Designing a minibinder against an acylphosphatase-like protein

The target was an acylphosphatase-like domain-containing protein from Candidatus Nomurabacteria: MLRRIESGISAKSLEPSYLSWVKSCAVQLGLKGVAFIKSDGSVKVIAEGEDKNLTVFAKKIGKYNFLSPLENFYVKWEETIGEFKEFAVTTGQ

The starting design was an 83-residue minibinder: QKSFSMMDLRVTDSYGKEWEFYGFKRFFENADFENEEEAEEEFLEYIKEIVYEINDEEPDEDFLEEALEKFKEKLKEAKKELQ

Here is the predicted structure of the unmutated complex.
């Protein structure tokens, strides 16, 4: 079943490599979407794909070995709208 | 640590969308356990901010009641583990 998640991740200090890690996980799981750093320093992730793979993905991105403790992590589950053709890391546009 | 990774709260909004909230360790560290009302207020403000950011509206009362009820259960469990 195809679904969509919107997720936010914040920590006191996020590593520069986190976004590429998120993209790598999404590609391995066949997910489409986008990840970017917001102006407040938190990461936003939007992903679409099979619900079982999205579940694995959400667990992976929340369990990254952060140098700083994770402060906040949320996931909103939504119906897929087929917005993406690939998974991309962007500059917040 | 281990209790942090097991502390997920799941709430369904009035649009039928499921929300999962993680990372509540700071609420338990700041909770005096004798000032649980303060921790509850901080938790509710956190939830309101996130929902408002994503939905562009405040969560309804049923959402807040369910979230708070689950938070209170987690707080009670954490309190027992420390005793």
């Amino acid at each position: 079943m195809l679904r969509r998640i919107e997720s936010g991740i914040s920590a006191k200090s996020l590593e520069p490599s986190y976004l590429s890690w998120v993209k790598s996980c999404a590609v391995q799981l066949g997910l489409k979407g986008v990840a970017f750093i917001k102006s407040d320093g938190s990461v936003k992730v939007i992903a679409e794909g099979e619900d079982k793979n999205l579940t694995v993905f959400a667990k992976k991105i929340g369990k990254y070995n952060f140098l700083s403790p994770l402060e906040n992590f949320y996931v909103k589950w939504e119906e897929t709208i087929g917005e993406f053709k690939e998974f991309a890391v962007t500059t917040g546009q | 640590q281990k209790s942090f990774s097991m502390m997920d709260l799941r709430v369904t909004d009035s649009y039928g969308k499921e929300w999962e909230f993680y990372g509540f360790k700071r609420f338990f560290e700041n909770a005096d356990f004798e000032n649980e009302e303060e921790a509850e207020e901080e938790f509710l403000e956190y939830i309101k901010e996130i929902v408002y950011e994503i939905n562009d509206e405040e969560p309804d009362e049923d959402f807040l009641e369910e979230a708070l009820e689950k938070f209170k259960e987690k707080l009670k469990e954490a309190k027992k583990e420390l005793q």

The site centered on a target strand running from E71 to E78. The binder's second strand lay alongside it, with E18, E20 and Y22 making backbone hydrogen bonds to target W77, V75 and F73. The binder's second helix reached target K38, N72, Y74 and K76, while R26 in its first helix met target E71 and N72. All structures and binding outcomes here were computational predictions, and none was measured.

E53I, in the binder's second helix, made predicted affinity fall sharply. The glutamate had formed a salt bridge with target K38, and the variant could not be placed reliably on the target. Isoleucine cannot pair with a lysine's charge, which probably explained the loss.

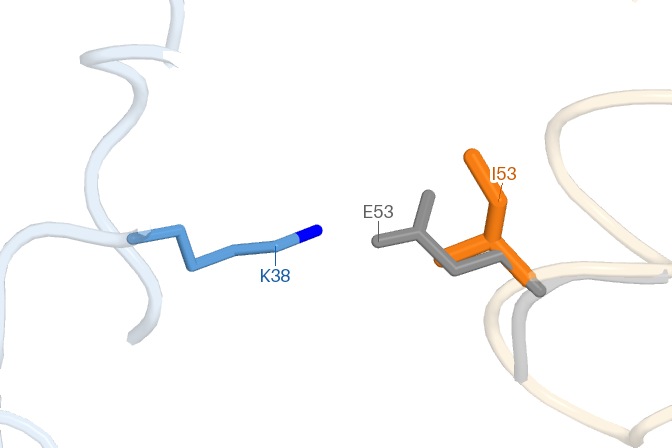
E53I near target K38, overlaid on the earlier pose, with the old side chain gray, the new one orange and target residues blue. Dashes in these pictures mark polar contacts in a single prediction; the description keeps to bonds found in a majority of the models.

W19R, E20D and F21D together also brought a large fall in predicted affinity. On the binder's pairing strand, W19 had rested against target K76, F21 against Y74, and E20 had hydrogen-bonded to V75 and W77. No dependable pose emerged. Trading two aromatic rings for charges may have removed needed packing, though no one replacement could be blamed.

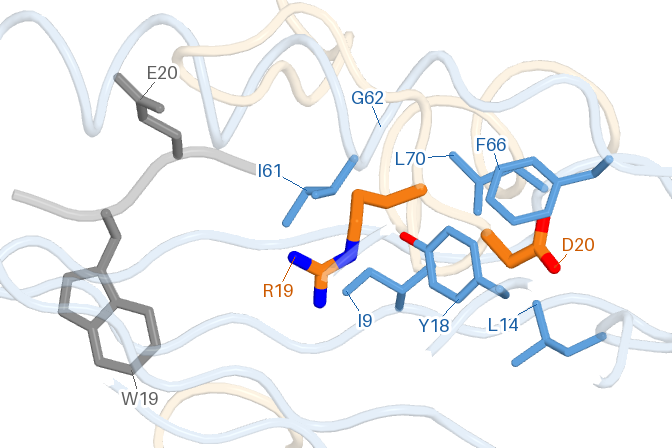
E20D and W19R overlaid on the earlier pose, with target residues including Y18, I61, F66 and L70.

With D13N, E20N and Y46K, predicted affinity dropped steeply. Binder D13, in the first strand, had only grazed target K76, but E20 had lain against W77 and Y46 against N72. The new arrangement was uncertain. Losing the tyrosine ring or shortening residue 20 could each have contributed.

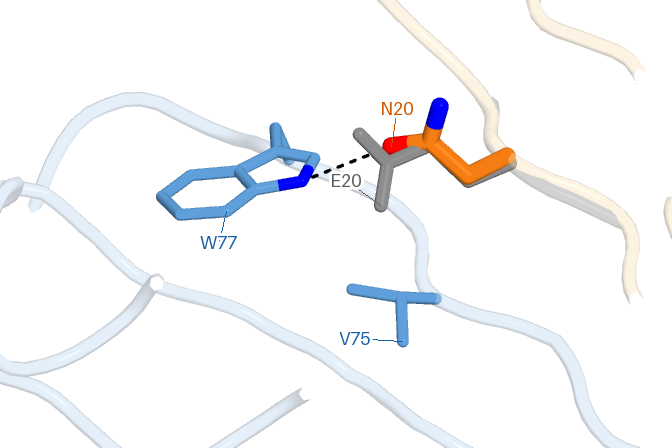
E20N with target V75 and W77.

K17L, E18R and R26E lowered predicted affinity. Binder K17 had leaned on target K76, E18 had paired with W77, and R26 had hydrogen-bonded to N72 and the backbone of E71. The variant had no trustworthy pose. Glutamate cannot donate hydrogen bonds as arginine does, one possible cause among three replacements.

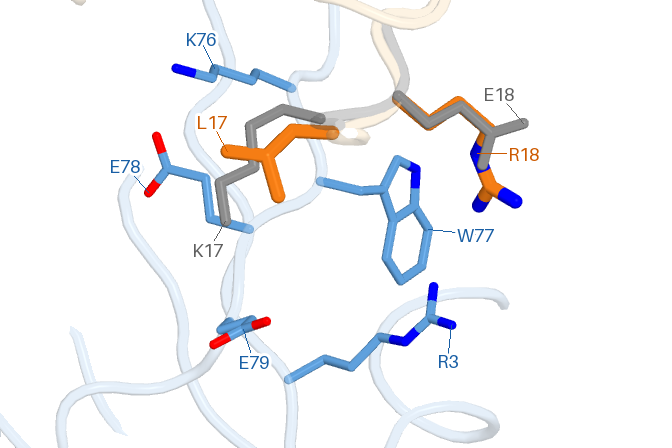
K17L and E18R with target R3 and K76 through E79.

R26V alone sent predicted affinity far down and left the binder's placement unresolved. A short, nonpolar valine could supply neither of the arginine's hydrogen bonds, suggesting that this position needed a long donor.

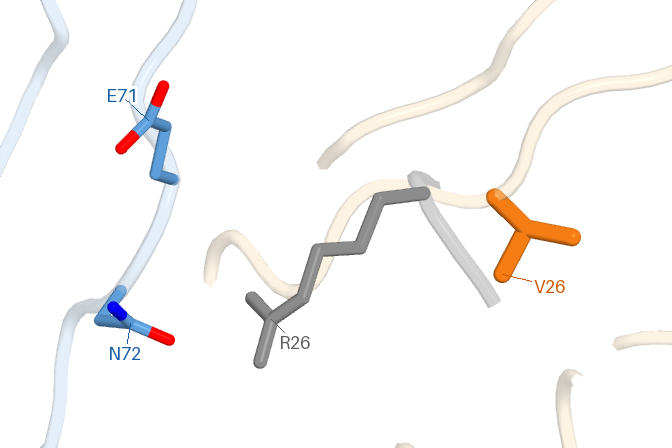
R26V with target E71 and N72.

Predicted affinity fell heavily for E18I, E20R and E53Q, again without a credible pose. Two replacements altered strand residues paired with target W77 and V75. The third removed the charge facing target K38, echoing E53I, although its own effect was not isolated.

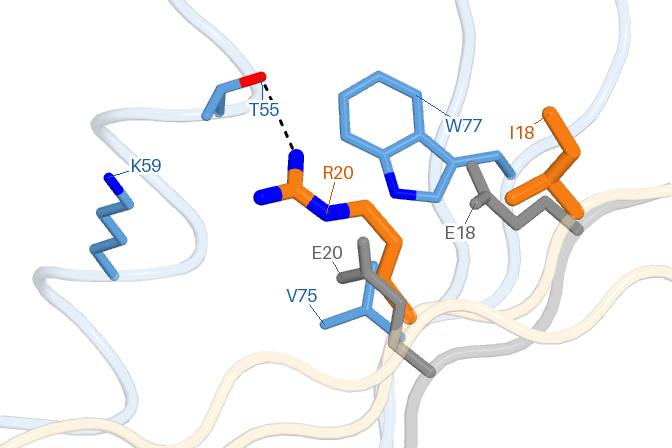
E20R and E18I with target T55, K59, V75 and W77.

K17M, E20R and R26Y produced a fall in predicted affinity. The original residues had touched the target strand from E71 to W77, and their successors' contacts could not be established. Losing the binder's R26 was a plausible contributor, given the valine result. The starting design was still the running best.

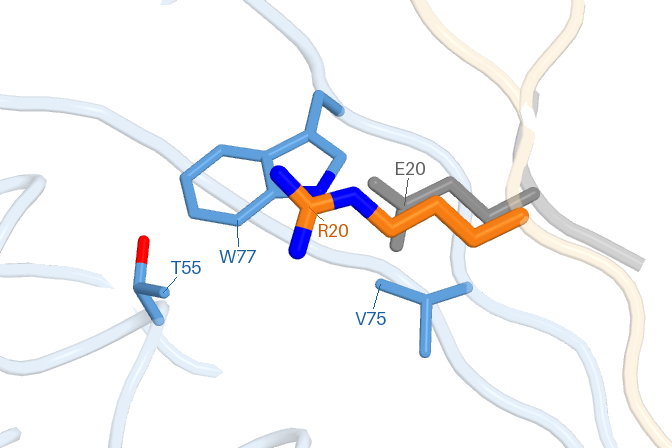
E20R with target T55, V75 and W77.

K17N raised predicted affinity and became the running best. Both the old lysine and the new asparagine lay against target K76, so the contacts did not explain the gain. Relief of repulsion between two lysines was possible, though the earlier leucine and methionine had also removed that charge, in combinations that fared worse.

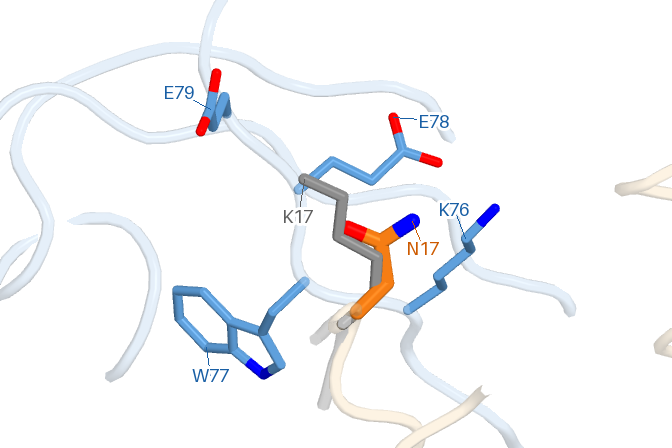
K17N with target K76, W77, E78 and E79.

Y46W left predicted affinity essentially unchanged and was not kept. In the binder's second helix, tryptophan preserved the tyrosine's packing against target N72 and added a hydrogen bond to it. An extra bond thus did not guarantee a gain.

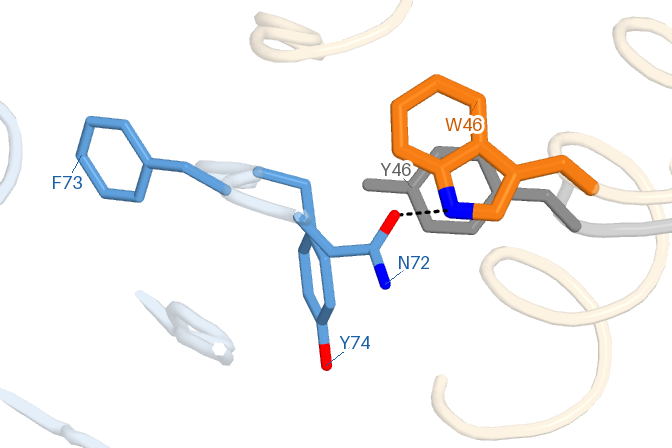
Y46W with target N72, F73 and Y74.

Predicted affinity also held level with E18D, which was set aside. Aspartate kept the glutamate's backbone hydrogen bond to target W77, a contact that does not directly involve the side chain.

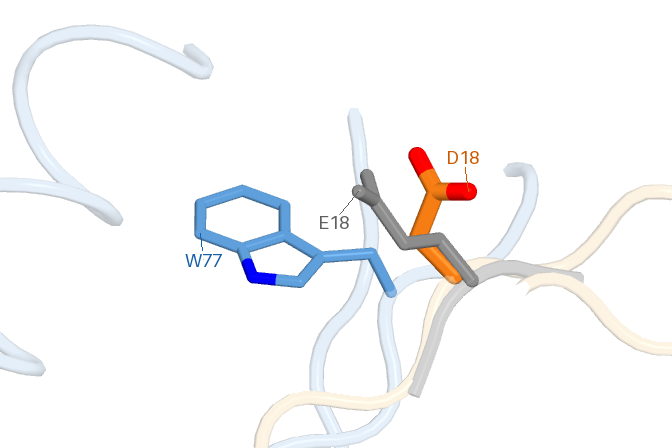
E18D with target W77.

E18K with N55D lifted predicted affinity, and both entered the running best. Binder K18 retained the backbone pairing with target W77. In the second helix, the hydrogen bond from N55 to target K76 became a salt bridge from D55. That charge pair was the likelier explanation, but neither replacement was tried alone.

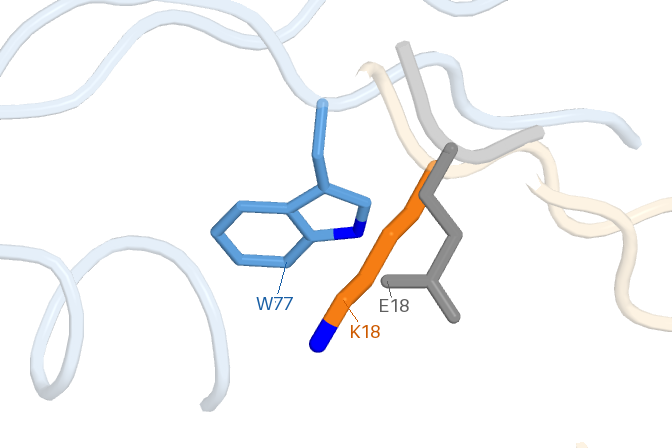
E18K with target W77.

G23H made no appreciable difference to predicted affinity and was not adopted. The glycine, in a binder loop, had only brushed target E71, whereas histidine settled against L70 and F73. Meanwhile binder R26 lost its hydrogen bond to target N72, so the changes may have offset each other.

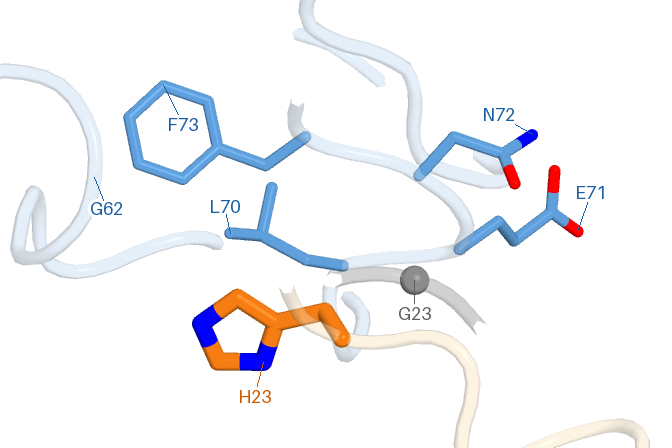
G23H with target G62 and L70 through F73.

W19E caused a steep fall in predicted affinity, and no reliable pose remained. The tryptophan had lain against target K76. Although glutamate might seem a natural partner for lysine, this result, like the earlier variant containing W19R, suggested that the broad aromatic surface mattered more than a charge.

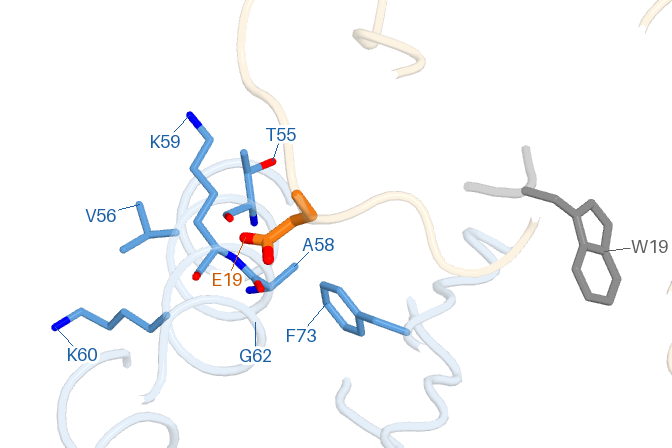
W19E overlaid on the earlier pose, with target residues including K59, K60 and F73.

Predicted affinity rose with E20V, Y46W and I50V, making this variant the running best. Binder V20 kept the backbone bond to target V75 but gave up the glutamate's packing on W77. W46 again added a hydrogen bond to target N72, and V50 lay against Y74 as isoleucine had. Since Y46W alone had been neutral, the gain probably involved a valine or the combination. Valine's preference for strands may have helped at position 20.

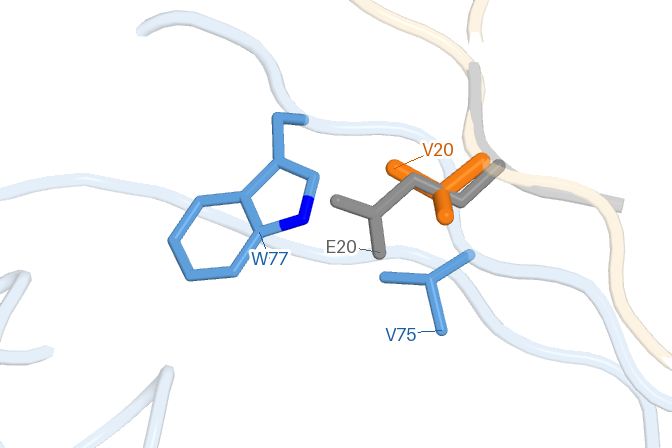
E20V with target V75 and W77.

N17S with V20A reduced predicted affinity and was discarded. Binder N17 had by then been packing against target K76 and E78, which serine only skimmed, while A20 kept the backbone bond to V75. Elsewhere, binder F4 lost contact with target F73, R26 its bond to E71, and W46 its bond to N72. The smaller side chains may have loosened the whole interface.

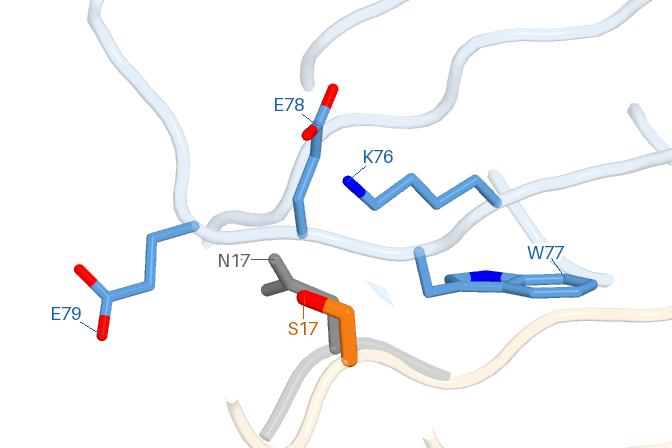
N17S with target K76, W77, E78 and E79.

Q1N, Y15N and L75V increased predicted affinity and were carried forward. Binder positions 1 and 15 sat in loops and position 75 in the third helix. None touched the target consistently before or after, so contacts offered no explanation.

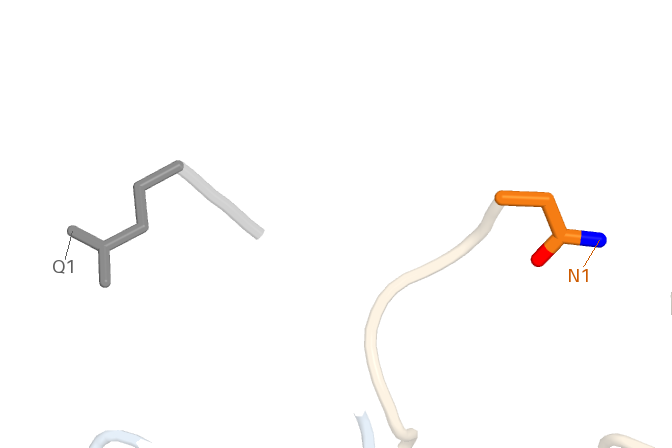
Q1N, with the old binder overlaid on the new pose and no target residue near enough to draw.

That variant was the best overall, with a confidently modelled interface and a predicted affinity far above the start. It carried Q1N, Y15N, K17N, E18K, E20V, Y46W, I50V, N55D and L75V: NKSFSMMDLRVTDSNGNKWVFYGFKRFFENADFENEEEAEEEFLEWIKEVVYEIDDEEPDEDFLEEALEKFKEKVKEAKKELQ

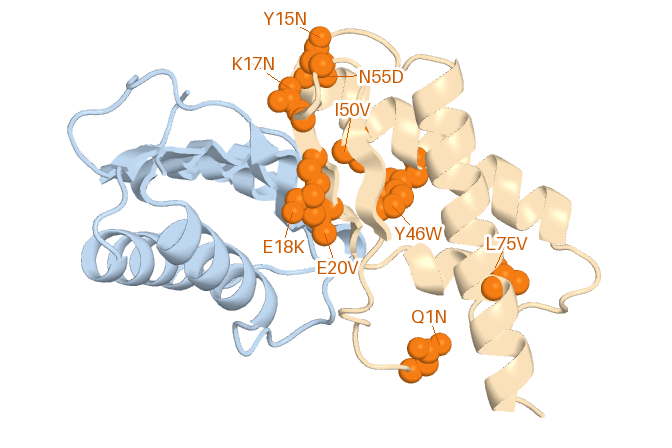
The final complex, with the target pale blue, the binder pale orange and side chains that differ from the start as orange spheres.

For this target, the predictions favored a binder strand whose positions 18, 20 and 22 paired with the backbone of target W77, V75 and F73. Along that strand they favored asparagine at 17 and tryptophan at 19, both against target K76. Valine at 20 and aromatic rings at 21 and 22 belonged to the best design, though none was tested alone, and position 18 accepted either charge.

From the binder's helices, the predictions favored R26 donating a hydrogen bond to the backbone of target E71, and acidic residues at 53 and, less certainly, 55 facing target K38 and K76. An aromatic residue at 46 covered target N72, while nonpolar residues at 50 and 54 covered Y74. The clearest things to avoid were a nonpolar residue in place of the binder's E53, a short nonpolar one in place of R26, and a charge in place of W19.